# Mutating a minibinder against a Bacillaceae DUF3243 protein

## The starting design

The starting design is a 94-residue helical minibinder directed at a DUF3243 domain-containing protein from Bacillaceae.

Target sequence, possibly a single domain: MSILDNWDQWKDFLGDRLEATDEKGVGEGAISEMAYRLGNYLANEVEPKNAEEQILKDLWTVADEKEQHTIAHLMMKYVKNK

Starting binder: HHHHEEREREKREAIEAVREERRFMVREFRELDLSEEERRRAERLARRYYERIIEIVRERNEEGVEVIPDAVGIAIALFARPIFRRILSDVLNQ

Backbone model:
């Protein structure tokens, strides 16, 4: 069964990966910087096909650079919570 | 120069991190009941997305910004589900 096809399993898997990365000393700033670049790519070059993609794209599109880093930070914070 | 060698190593490791994330996504498509044609198309679409991500990593490295491999992997993982669902939609709704 695909982990990517189950939101709760994906959230738990991602949270575990993030925790392991924190243990290696990788800062959230480095993660959010790369996430900012990927978010820009997806928002500008990919047409959304579902509500989840559209909501993320709309938020990213109205956000400035600092707000885009904040969105990435919130995504990380969300997956770290139970 | 130590700095040049470190930047080249970091770039290579970051690109490998992107390739590892692509392999993960390909494995996830293999967990679905897709036809051989659908699976091949999903893999081709995944390559397109991940090759573009590799270019982003290269651009950051050329700008002199750190491309920490573990950070790259997590950043990709944050968007993996949207990418997976998009590819699946394209393949099934063809």
């Amino acid at each position: 069964m695909s982990i990517l096809d189950n939101w709760d399993q994906w959230k738990d898997f991602l949270g575990d990966r993030l925790e392991a990365t924190d243990e290696k000393g990788v800062g959230e700033g480095a993660i959010s910087e790369m996430a900012y670049r990927l978010g820009n790519y997806l928002a500008n070059e990919v047409e959304p096909k579902n509500a989840e993609e559209q909501i993320l794209k709309d938020l990213w599109t109205v956000a400035d650079e600092k707000e885009q880093h904040t969105i990435a930070h919130l995504m990380m914070k969300y997956v770290k919570n139970k | 120069h130590h700095h040049h060698e470190e930047r080249e190593r970091e770039k290579r490791e970051a690109i490998e991190a992107v390739r590892e994330e692509r392999r993960f996504m390909v494995r996830e498509f293999r967990e679905l009941d897709l036809s051989e044609e659908e699976r091949r198309r999903a893999e081709r679409l995944a390559r397109r997305y991940y090759e573009r991500i590799i270019e982003i990593v290269r651009e950051r490295n050329e700008e002199g910004v750190e491309v920490i491999p573990d950070a790259v992997g997590i950043a990709i993982a944050l968007f993996a589900r949207p990418i997976f669902r998009r590819i699946l939609s394209d393949v099934l709704n063809q």

Binder helix 3 lies along a largely hydrophobic surface that includes target W10, L14, M34, L38 and L42. Helix 1 meets the target's N-terminus and R17, while helix 2 sits against target R37 and Y41.

All structures and binding effects described here are computed, not measured. Each round mutates the reference, the best design up to that point, and is compared with it.

## Round 1: R86N

Binder R86, on helix 3, contacts target V46, E47 and K49 and hydrogen-bonds to the E47 backbone. With asparagine here, predicted affinity increases greatly, and the variant becomes the reference. N86 keeps that bond and adds hydrogen bonds to target E53. The short amide probably fits this loop better, and it removes a positive charge beside target K49.

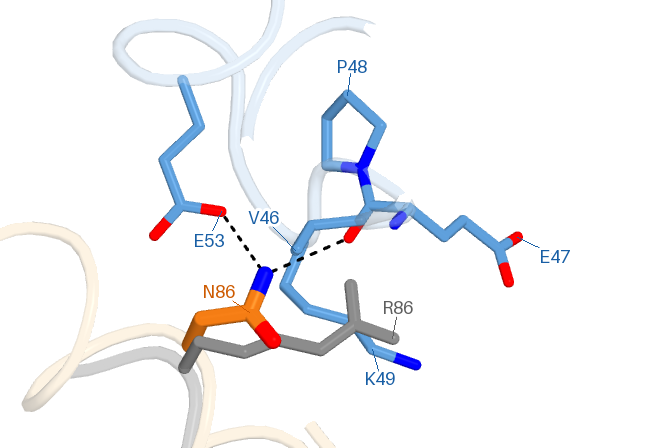
R86N near target E47, K49 and E53, with the old side chain gray, the new one orange and target residues blue. Only one of the repeated predictions is pictured each time, with dashes for its possible hydrogen bonds; the discussion ignores those that don't recur across predictions.

## Round 2: R60Y

On helix 2, binder R60 rests against the similarly charged target R37. The tyrosine variant ranks about the same and is not kept. Y60 removes the charge pairing and contacts target E33, M34 and R37, but neither change appears to matter much.

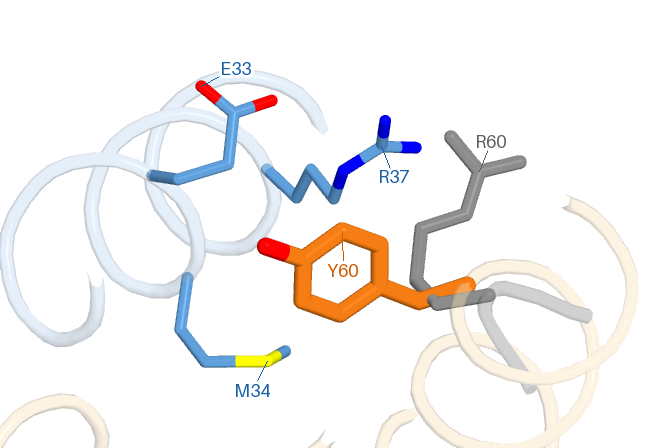
R60Y with target E33, M34 and R37.

## Round 3: I56F

Binder I56 touches target Y41 from helix 2. Phenylalanine is predicted to weaken binding, so isoleucine stays. F56 also reaches target M34, R37 and L38, but binder Y49 loses target Y41 and L42, suggesting that the ring disturbs neighbouring packing.

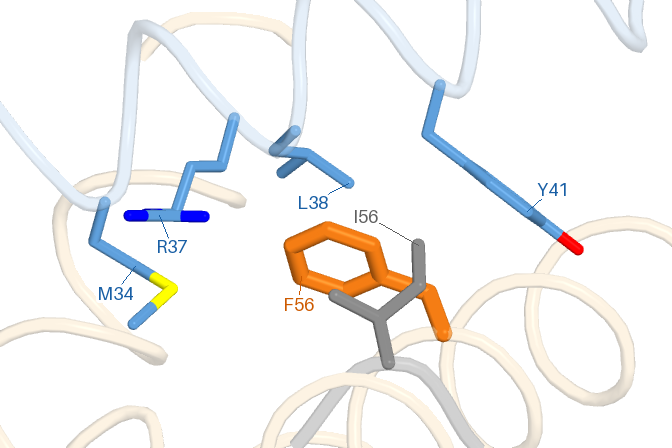
I56F with target M34, R37, L38 and Y41.

## Round 4: I53K and V72Y

Binder I53, on helix 2, lies against target L38 and Y41, and V72, on helix 3, meets target M34. The double mutant ranks far worse and is dropped. It has no reliably modelled placement on the target. A charge among hydrophobic residues or an oversized ring could each be responsible.

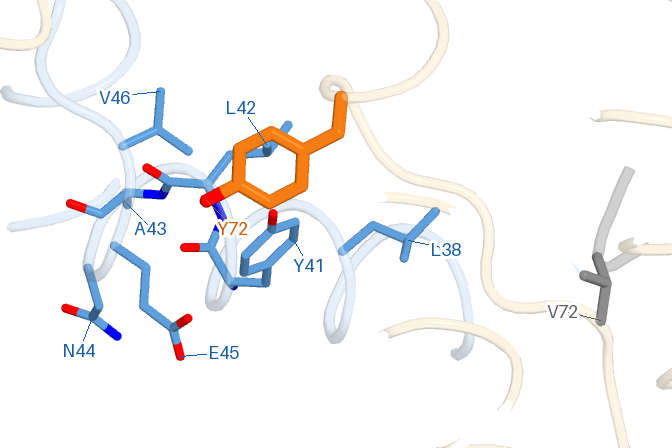
V72Y laid onto the earlier design's pose, with target L38, Y41 and L42.

## Round 5: I68W and I74E

Binder loop residue I68 touches target V26, while I74, on helix 3, sits among target R17, L18, T21 and I31. Predicted affinity decreases sharply, and both mutations are discarded. W68 still meets V26. E74 forms a salt bridge with R17 and hydrogen bonds to T21 and the L18 backbone, but loses I31. These bonds may not repay the cost of burying a carboxylate, although the tryptophan could also contribute.

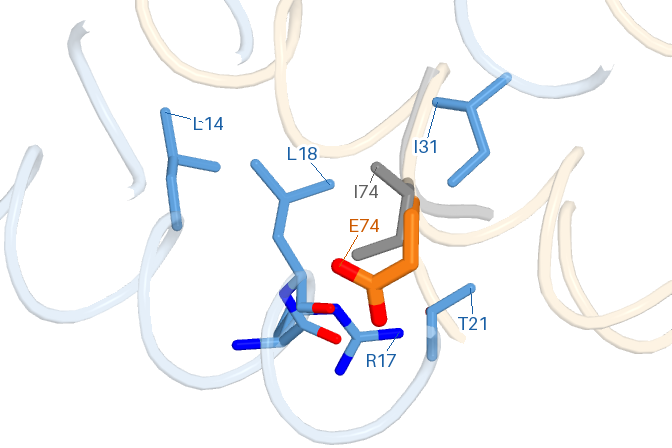
I74E with target R17, L18, T21 and I31.

## Round 6: R81K and N86Q

On helix 3, binder R81 contacts target W7 and W10 and bonds to the L4 backbone, while N86 engages target E47, K49 and E53. The pair ranks worse, leaving the reference unchanged. K81 preserves the arginine's contacts, whereas the longer Q86 keeps the E47 bond but loses K49 and E53. This points toward position 86 without isolating it.

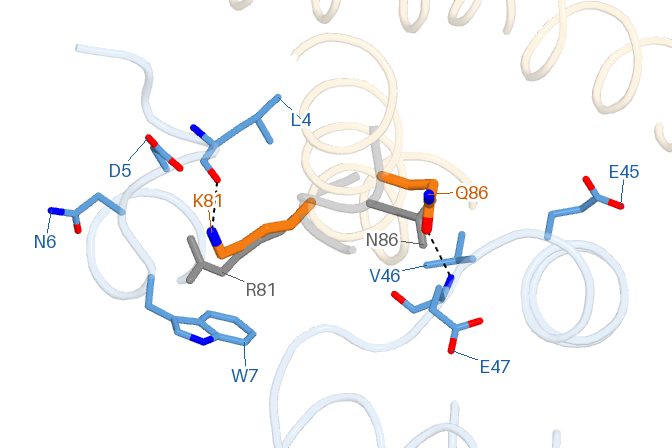
R81K and N86Q with target L4, W7, V46 and E47.

## Round 7: E21L and A77M

Binder E21, on helix 1, forms a salt bridge with target R17, and A77, on helix 3, touches target W10. Predicted affinity is essentially unchanged, and neither mutation is kept. L21 has no lasting target contact, while M77 spreads across target W10, F13, L14 and R17. The added packing may offset the lost salt bridge.

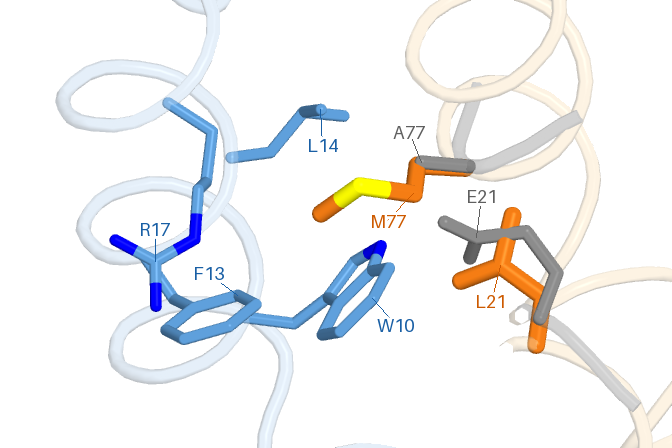
A77M and E21L with target W10, F13, L14 and R17.

## Round 8: R60I

Binder R60, still beside target R37, now changes to isoleucine. The variant ranks level with the reference and is set aside. I60 contacts target M34 and R37, and binder E63 pairs with R37. Since tyrosine behaves similarly, this position seems tolerant.

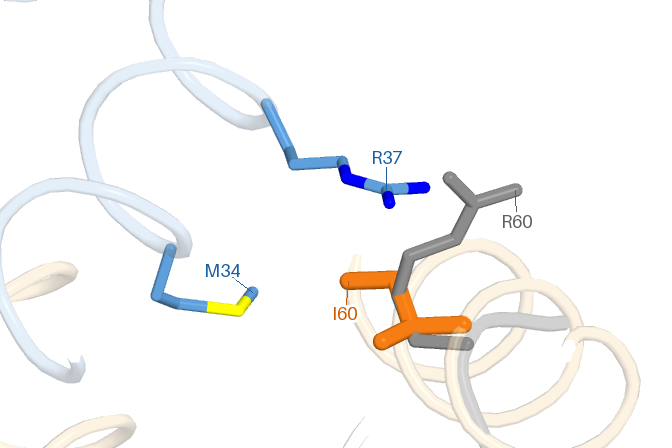
R60I with target M34 and R37.

## Round 9: F79T

Binder F79, on helix 3, occupies a pocket lined by target A35, L38, G39, L42 and M75. Threonine is predicted to weaken binding greatly and is rejected. T79 reaches only L38 and L42, so this small, polar residue probably leaves much of the pocket empty.

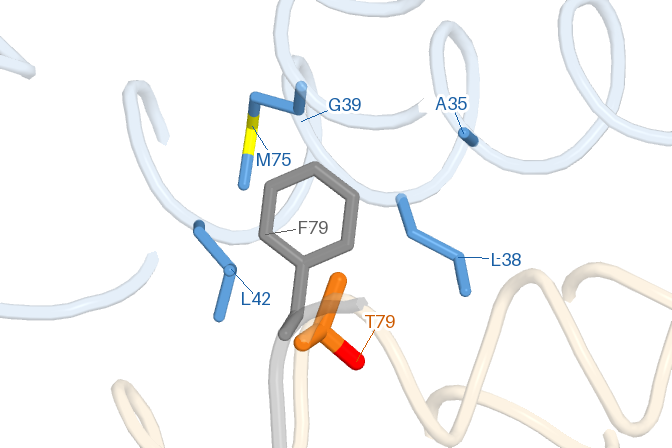
F79T with target A35, L38, G39, L42 and M75.

## Round 10: E28I

From helix 1, binder E28 hydrogen-bonds to target S2 and the I3 backbone and lies against L4. The mutant ranks far worse, so glutamate remains. I28 retains only the L4 contact. Its side chain cannot accept hydrogen bonds, which likely loosens the hold on the target's N-terminus.

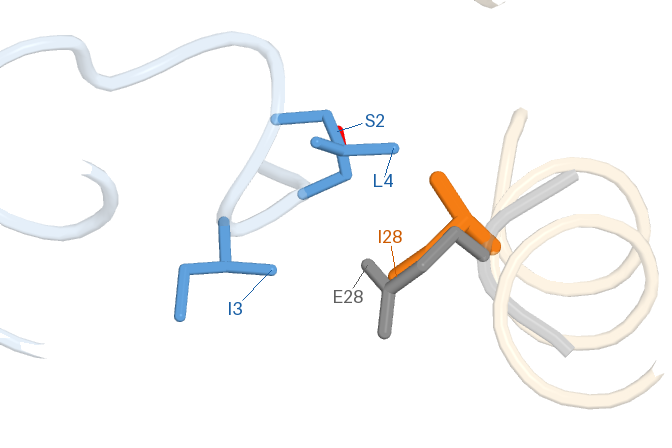
E28I with target S2, I3 and L4.

## Round 11: I53Y and L78K

Binder I53 contacts target L38 and Y41, and L78, on helix 3, nestles against target L14, M75 and M76. Predicted affinity decreases steeply, and the pair is discarded. How this variant sits on the target is uncertain. Lysine would be costly in such nonpolar surroundings, but crowding by tyrosine is also possible.

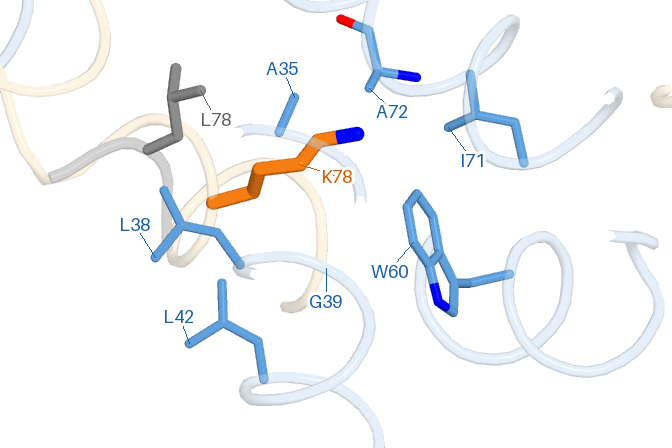
L78K with target L38, L42, W60 and A72.

## Round 12: R52W and F79M

Binder R52, on helix 2, lies against target Y41 and forms a salt bridge with E45, while F79 fills its hydrophobic pocket. This combination ranks far worse and is not adopted. No dependable bound arrangement emerges. Tryptophan cannot form the salt bridge, and methionine may fill the pocket less well than a ring, but their effects cannot be separated.

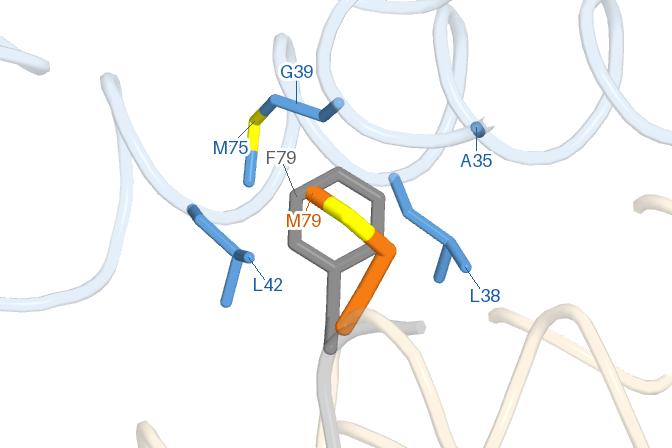
F79M with target A35, L38, G39, L42 and M75.

## Round 13: A77G and A80S

Binder A77 and A80, on helix 3, both touch target W10. Together the mutations are predicted to strengthen binding, and both enter the reference. The G77 backbone and S80 each make a hydrogen bond with W10, and S80 also contacts target L4. A smaller residue and a new hydroxyl may let the indole settle against the helix, though neither mutation is tested alone.

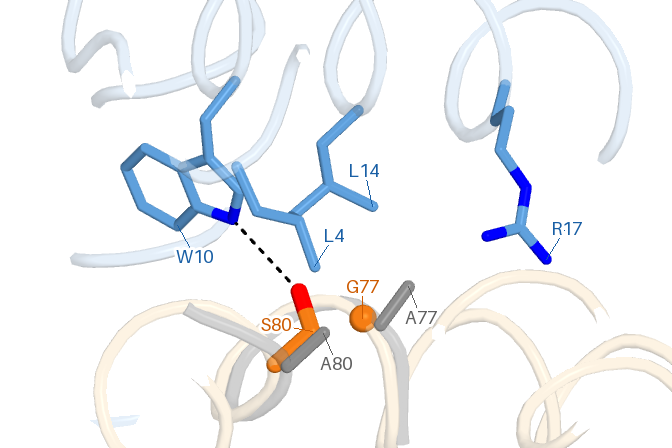
A80S and A77G with target L4, W10, L14 and R17.

## Round 14: E31K

Binder E31, on helix 1, touches target M1 and S2 and bonds to the M1 backbone. Reversing its charge leaves predicted affinity about the same, and the reference stands. K31 keeps only the S2 contact, suggesting that the bond at the target's very tip contributes little.

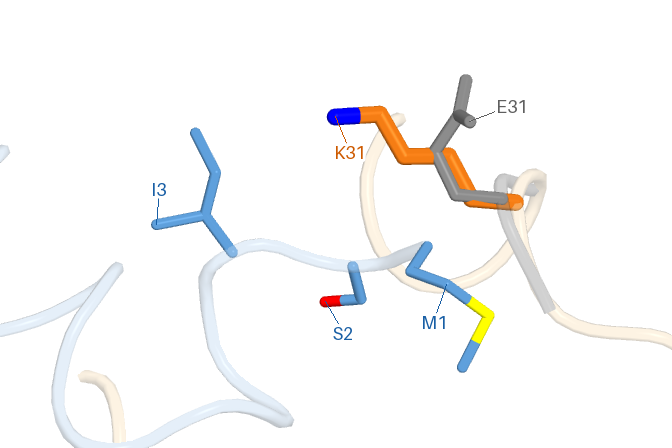
E31K with target M1, S2 and I3.

## Round 15: E31K and R85Q

The same mutation beside target M1 and S2 is paired with one at binder R85, which contacts target N50 and forms a salt bridge with E52 from helix 3. The ranking hardly moves, and neither is retained. K31 again touches S2, while Q85 hydrogen-bonds to target D5. The E52 bridge therefore appears replaceable.

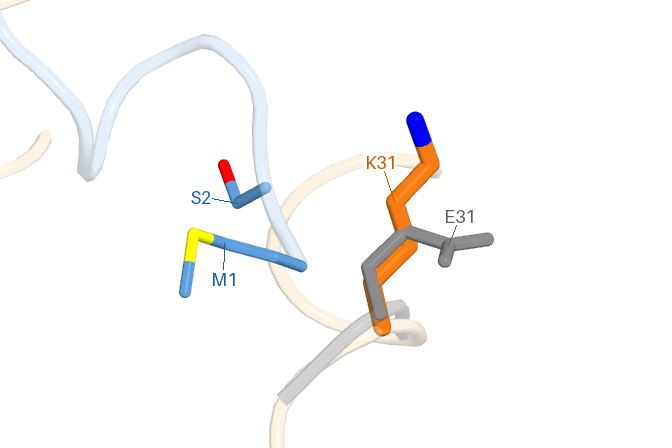
E31K with target M1 and S2.

## Round 16: L32E

Binder loop residue L32 only grazes target S2 and D5. Glutamate has little effect on predicted affinity and is not carried forward. E32 bonds to the S2 backbone but places its negative charge near D5, so gain and penalty may cancel.

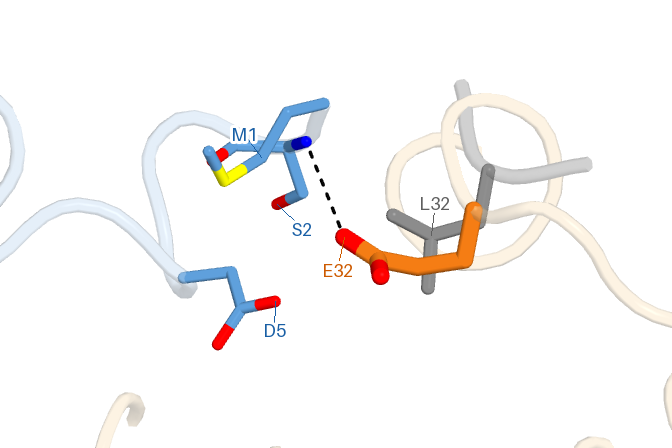
L32E with target M1, S2 and D5.

## Round 17: E21M

Binder E21, the salt-bridge partner of target R17, changes to methionine. Predicted affinity decreases markedly, and the mutation is rejected. M21 scarcely reaches R17, and binder L78 loses target L14. The missing bridge is a plausible cause, but E21L also removes it without a net penalty. There, M77 may compensate, a support absent here.

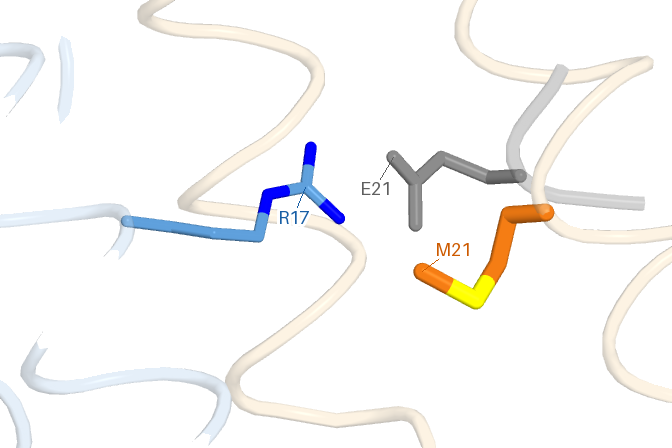
E21M with target R17.

## The best design

The best design comes from round 13 and carries R86N, A77G and A80S. It ranks far better than the start, with a confidently predicted interface.

Final binder: HHHHEEREREKREAIEAVREERRFMVREFRELDLSEEERRRAERLARRYYERIIEIVRERNEEGVEVIPDAVGIAIGLFSRPIFRNILSDVLNQ

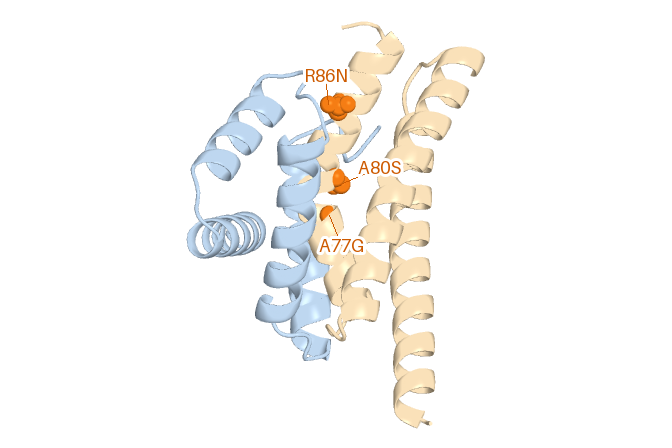
The final complex, with the target pale blue, the binder pale orange and side chains that differ from the start as orange spheres.

## What the target wants from a binder

The predictions favor a hydrophobic core on binder helix 3, with a large nonpolar side chain such as F79 in the pocket around target L38, L42 and M75. Binder I53, V72, I74 and L78 also seem worth preserving, although the evidence comes from paired mutations. Isoleucine is preferred over phenylalanine at binder position 56.

Around that core, they favor well-placed polar groups: binder E28 at the target's N-terminus, N86 between target E47 and E53, and the G77 and S80 pair beside target W10. Binder E21 is best kept opposite target R17, at least without compensating packing. Binder positions 31, 32, 60 and 85 tolerate the substitutions tried.

The changes to avoid are shrinking the pocket anchor, removing hydrogen bonds to target S2 and I3, and probably forcing charge or bulk into the hydrophobic core. Extra contacts alone do not reliably raise predicted affinity.